User: The target is a carrier domain-containing protein from Micromonosporaceae.

Target sequence: MPRKGYRETTMDILGELAGLLRDVTGEDERWAAAVTPESRLEDDLRLESVEVAALGEALRERYGVDLPAHLAALDLDELVDLTVGDLARLVTA

Starting nanobody, numbered sequentially along the chain: QLQLVESGGGLVQAGGSMRLSCAASRNAPFNRMGWHRQAPGKQRELVAKIKDTSTSYADSVKGRFTISRDNTKNTVYLQMNSLKVEDTAVYYCAAFYLDTITIYWGQGTQVTVSS

Structure prediction before any mutation:
């Protein structure tokens, strides 16, 4: 398990997030490869509520972040437009 | 199944007014509600949002549109005054339900502003 302070690039985090997204959606590798920092969870990835919950559990386990608490602080337009890049920034903060 | 149902759209002359309504199919404690719109060939954009008593608007509609909420009817409204041709779009109600971390969308209602 990487320790805190271990340098990761944005591409490393994007790859990890795409993998988690693949795991929670059950999609294939081609789908995961199309994920970009601009991909919106709602409009582009079309995550269902159970998939968002599973993603939240995965992010908590791997990175120690509380996705539900983060989402509770967002306004409606921020929730609608939330991107994978936003998740990458959350997990590296 | 929880649904958002929009009403009130239609055809209106420029300079006119129109009121959109969005009601939830059952009582749910939404903590964020609002309106987006999408014109042909354009990306969907925020029009107005409300959280508790706090409201916010896109710059293009400030001073002309007012969002309001009736918690007793679990309904959000968009009052649109001084309508312009560029306001022509499909208007979508959206609401966020924190308990299931879910964004609900209405079916959309067409607003057409003629010159």
């Amino acid at each position: 398990m990487p320790r805190k302070g271990y340098r990761e690039t944005t591409m490393d985090i994007l790859g990890e997030l795409a993998g988690l997204l693949r795991d929670v959606t059950g999609e294939d590798e081609r789908w995961a490869a199309a994920v970009t920092p601009e991909s919106r969870l709602e409009d582009d990835l079309r995550l269902e509520s159970v998939e968002v919950a599973a993603l939240g559990e995965a992010l908590r386990e791997r990175y120690g972040v509380d996705l539900p608490a983060h989402l509770a602080a967002l306004d409606l337009d921020e929730l609608v437009d939330l991107t994978v890049g936003d998740l990458a920034r959350l997990v590296t903060a | 199944q929880l649904q958002l149902v929009e009403s009130g759209g239609g055809l209106v002359q420029a300079g006119g007014s129109m009121r959109l309504s969005c009601a939830a199919s059952r009582n749910a404690p939404f903590n964020r509600m609002g309106w987006h719109r999408q014109a042909p060939g354009k990306q969907r954009e925020l029009v107005a949002k409300i959280k508790d008593t706090s409201t916010s608007y896109a710059d293009s509609v400030k001073g002309r549109f007012t969002i309001s909420r009736d918690n007793t009817k679990n309904t959000v409204y968009l009052q649109m005054n001084s309508l312009k041709v560029e306001d022509t779009a499909v208007y979508y109600c959206a609401a966020f339900y924190l308990d299931t971390i879910t964004i609900y969308w209405g079916q959309g209602t067409q607003v057409t502003v003629s010159s």

Model: The structures and outcomes here all come from computer prediction, not from an assay.

User: What does I101V, in the binder's CDR3, do?

Model: Predicted binding is unchanged. I101 lies against the target's P68 and L71, and the shorter valine keeps only L71, at no evident cost. The starting design remains the template, the best design so far, on which each mutation is made.

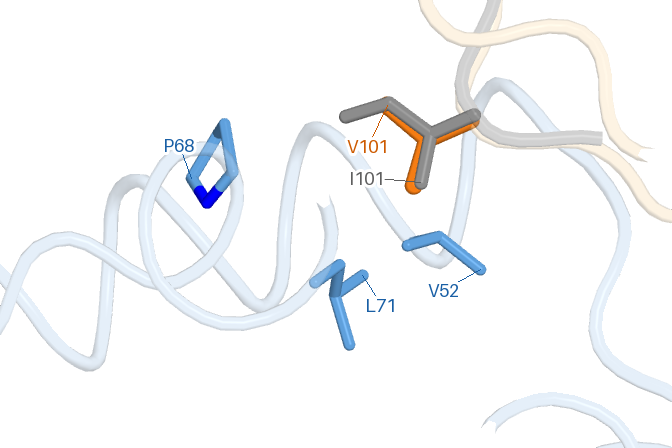
I101V beside target residues V52, P68 and L71, with the old side chain gray, the new one orange and the target's residues blue. Here and below, any dashes link polar atoms that lie close in one sampled model; a bond that most other predictions lack is treated as absent in the text.

User: And I101L?

Model: Predicted affinity increases greatly. Leucine keeps the target's P68 and trades L71 for V52, while the binder's T102 gains contact with target S49. Leucine branches farther from the backbone than isoleucine, which may suit this hydrophobic patch better. I101L joins the template.

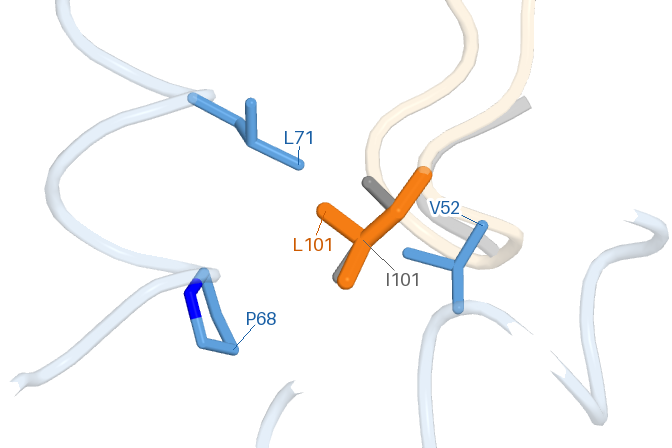
I101L with the target's V52, P68 and L71.

User: What about T102N, next door?

Model: The predicted effect is neutral. Asparagine, also small and polar, rests on target S49 as threonine does. The binder's R32 picks up a contact with target L76 without apparent benefit, and the template keeps T102.

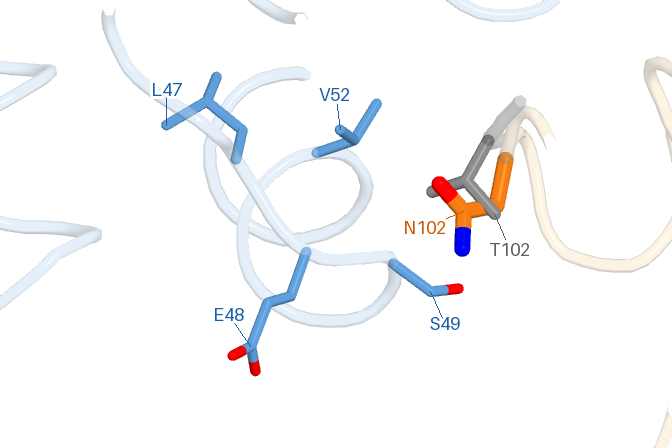
T102N near target residues L47, E48, S49 and V52.

User: How does K49R, in CDR2, fare?

Model: Predicted binding is sharply reduced, so K49 stays. The lysine lies along the target's D75 and D77 and forms salt bridges with both. Arginine retains the bridges, but its packing shifts from D77 to L76. Positive charge alone seems insufficient, and the broad guanidinium group may fit these aspartates less well.

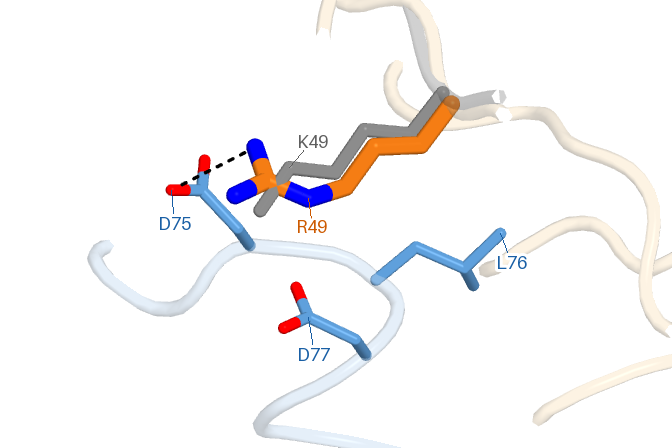
K49R with the target's D75, L76 and D77.

User: What happens with L101G?

Model: The predicted effect is strongly negative. Leucine sits against the target's V52 and P68, whereas glycine only grazes V52 and L71. Removing the side chain probably leaves the patch uncovered and may loosen the loop. L101 is retained.

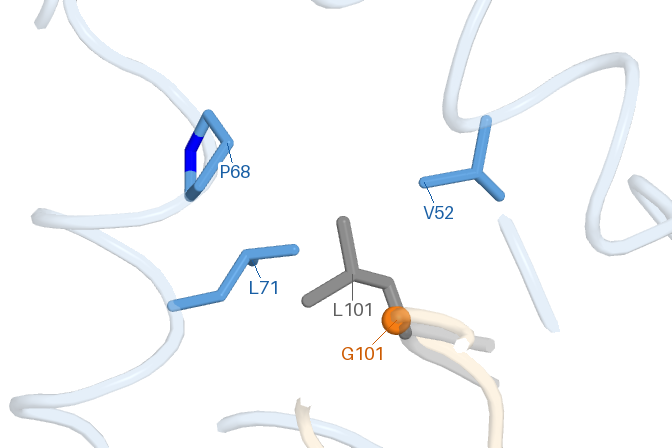
L101G alongside target residues V52, P68 and L71.

User: What does R32I do in CDR1?

Model: Predicted affinity holds about level, and the template keeps R32. Arginine hydrogen-bonds to the target backbone at A72 and L74 and touches L74 and D75. Isoleucine gives up those bonds and leans on D75 and L76, while the binder's K49 shifts its packing from target D77 to L76. The new hydrophobic contact may offset the lost bonds.

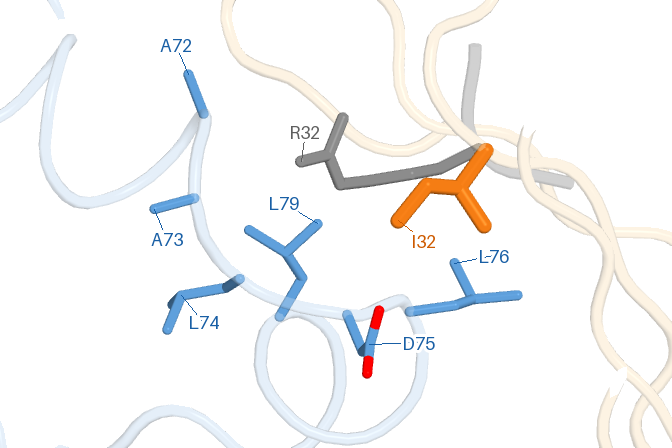
R32I facing the target's A72 through L76, and L79.

User: And R32F?

Model: Predicted affinity decreases steeply, so the mutation is dropped. Phenylalanine also forfeits the backbone hydrogen bonds, while contacting the target's L74, D75 and L76. Those contacts alone do not explain the difference from isoleucine, though a large, rigid ring may be harder to accommodate.

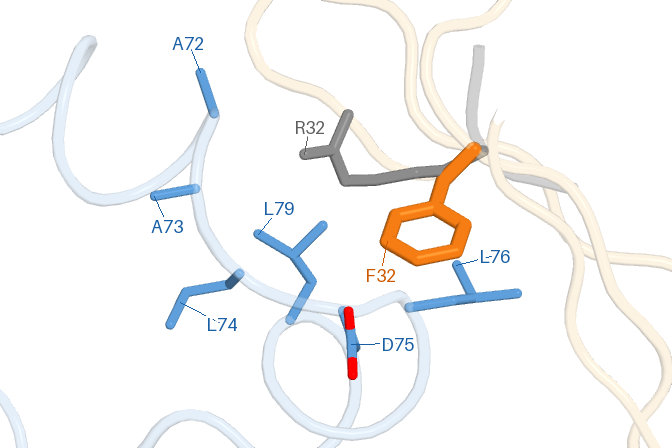
R32F facing the target's A72 through L76, and L79.

User: Back in CDR3, what comes of I103V?

Model: Predicted binding is much reduced. I103 spans the target's E42, L79 and V80, but valine no longer reaches E42. A new contact between binder R32 and target L76 does not compensate. Isoleucine's extra carbon appears to help fill this site, and I103 stays.

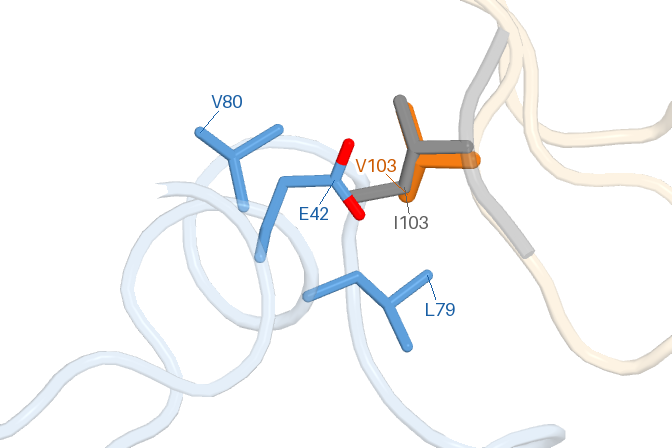
I103V with target residues E42, L79 and V80.

User: How does the T102L trial turn out?

Model: The predicted effect is positive, and T102L is carried forward with I101L. Leucine contacts target S49, just as threonine and asparagine do, so no new partner accounts for the gain. Its larger nonpolar surface may cover that spot more fully.

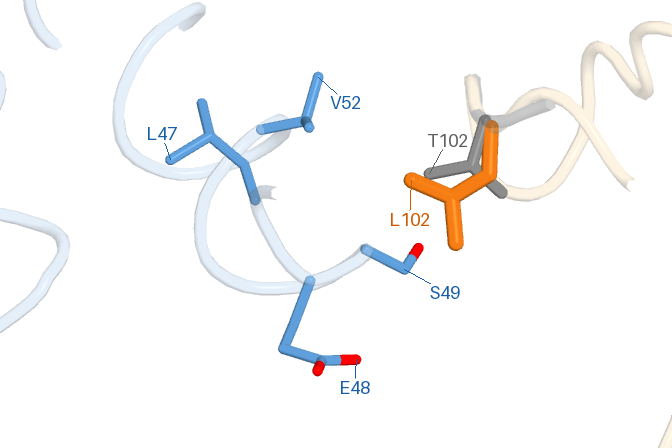
T102L near the target's L47, E48, S49 and V52.

User: What about L98V, also in CDR3?

Model: Predicted binding is essentially unchanged. L98 rests on the target's A72, which valine hardly reaches, suggesting that this contact contributes little. The template keeps L98.

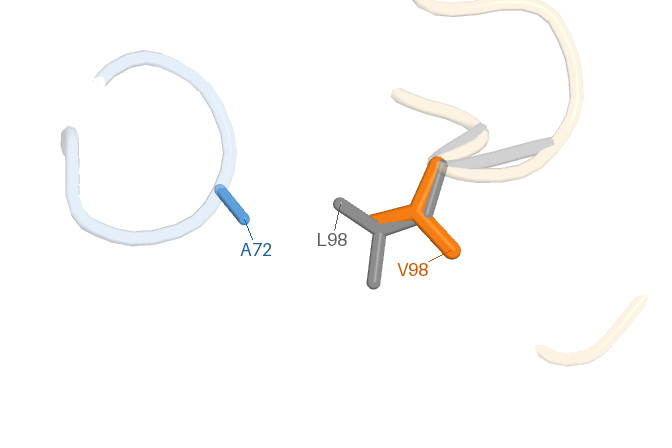
L98V beside target residue A72.

User: What does L101K do?

Model: It brings a large decrease in predicted affinity and is not kept. In the current template, L101 touches the target's V52, P68 and L71. Lysine leaves that patch and merely brushes E48 and S49, and the binder's L98 loses target A72. A charged tip is probably a poor match for the nonpolar surface that leucine covers.

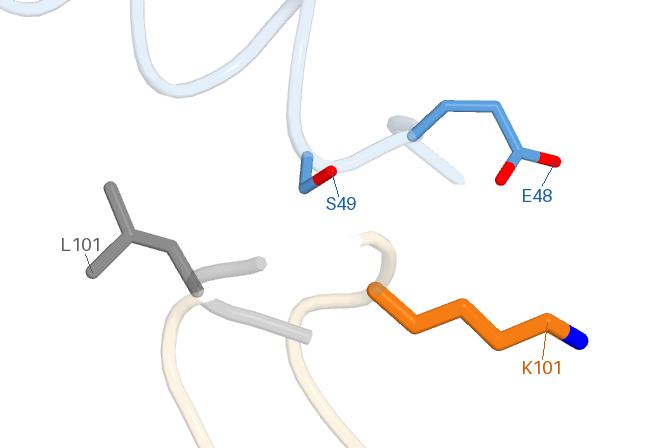
L101K with the target's E48 and S49, the old binder laid onto the new pose.

User: And L101I, restoring the starting residue?

Model: Predicted binding is greatly reduced, so leucine remains. Isoleucine holds the target's V52 and P68 but loses L71, and a salt bridge between binder K51 and target D75 disappears. Since the two side chains are isomers, shape seems to matter here beyond size and hydrophobicity.

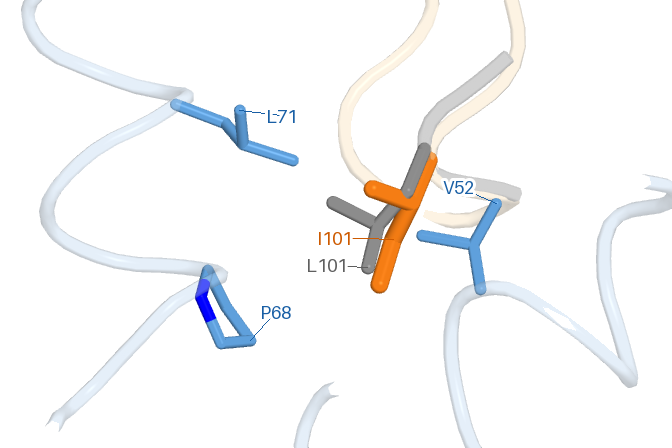
L101I with target residues V52, P68 and L71.

User: How does I103V fare now that the template has L102?

Model: The predicted effect is again negative, though less severe. Valine keeps only the target's V80, losing E42 and L79, and binder K51 loses its salt bridge to target D75. Shorter reach is a likely cause in both backgrounds. I103 is retained.

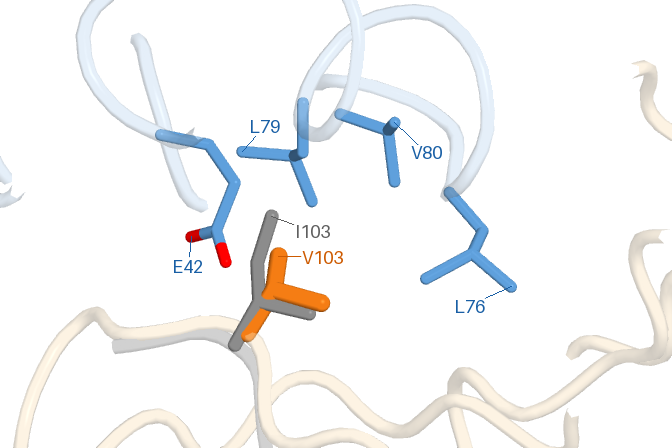
I103V with the target's E42, L76, L79 and V80.

User: What happens with F96L, in CDR3?

Model: Predicted affinity decreases sharply, and F96 stays. Its ring lies against the target's L71 and L79. The leucine variant cannot be placed reliably on the target, so its contacts are unknown. The broad aromatic face may give support that leucine cannot.

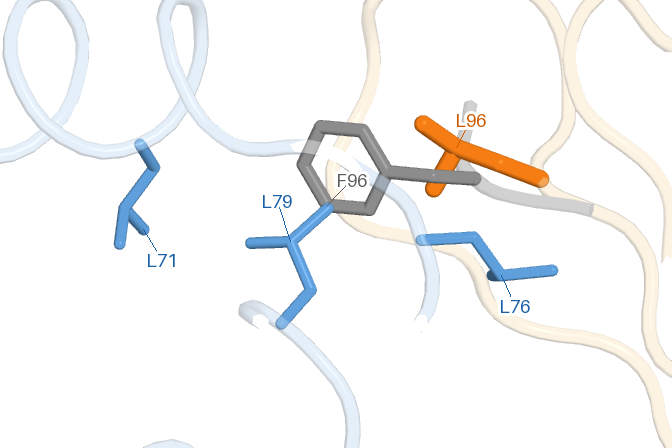
F96L near target residues L71, L76 and L79.

User: What about R32P, in CDR1?

Model: Predicted binding is improved, and R32P enters the template. Proline touches the target's L76 and gives up arginine's hydrogen bonds to the A72 and L74 backbone. The binder's K51, in CDR2, takes over those bonds and leaves its salt bridge with target D75. A compact residue may make room for that lysine, which would fit isoleucine being neutral and bulky phenylalanine doing poorly.

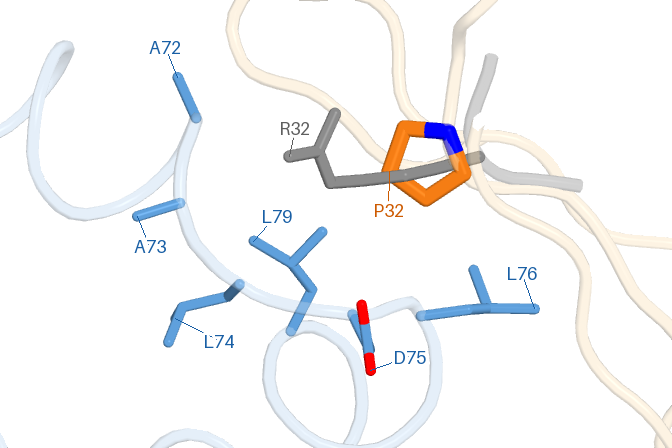
R32P facing the target's A72 through L76, and L79.

User: And I103D, in CDR3?

Model: The predicted effect is strongly negative, so the template stands. I103 contacts the target's E42, L79 and V80, while the aspartate variant yields no trustworthy pose to compare. Plausibly, a negative charge is unwelcome beside E42 and costly to bury against nonpolar side chains.

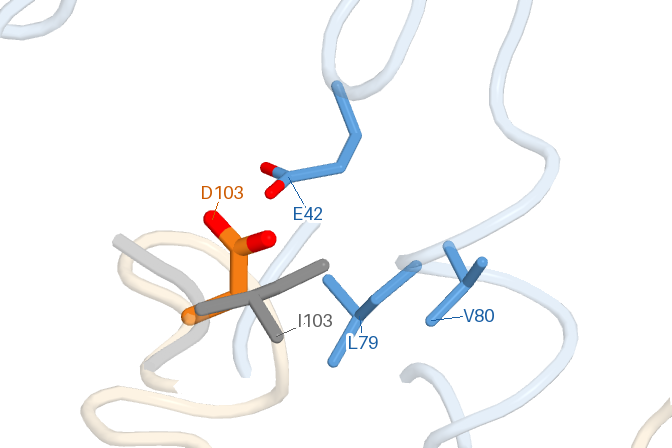
I103D with the target's E42, L79 and V80, the variant laid onto the earlier design's pose.

User: Which design ranks best overall?

Model: The one carrying R32P, I101L and T102L. Its predicted binding is greatly improved over the start, and its interface is modelled with confidence.

Its sequence: QLQLVESGGGLVQAGGSMRLSCAASRNAPFNPMGWHRQAPGKQRELVAKIKDTSTSYADSVKGRFTISRDNTKNTVYLQMNSLKVEDTAVYYCAAFYLDTLLIYWGQGTQVTVSS

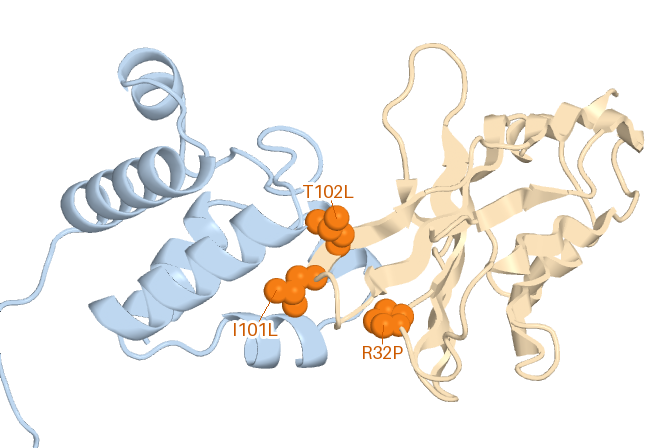
The whole final complex, target pale blue and binder pale orange, with side chains that differ from the start as orange spheres.

User: What does this target want from a binder?

Model: The predictions favor a hydrophobic CDR3 of closely matched shape: L101 on the target's V52, P68 and L71, F96 on L71 and L79, and I103 across E42, L79 and V80. At binder position 102, leucine is preferred over threonine or asparagine against target S49, while position 98 tolerates valine.

Beside that patch, they favor lysine at binder position 49, paired with the target's D75 and D77, and proline at 32 against L76, with binder K51 bonding to the target backbone from A72 to L74. The framework adds modelled contacts that no trial tests, including W105 with the target's E42 and V80, H36 with L76 and V80, and R44 with D43.

In the binder, the predictions argue against glycine, lysine or a beta-branched residue at 101, valine or aspartate at 103, leucine at 96, phenylalanine at 32 and arginine at 49. Even swaps that preserve charge or hydrophobicity can cost much of the predicted affinity.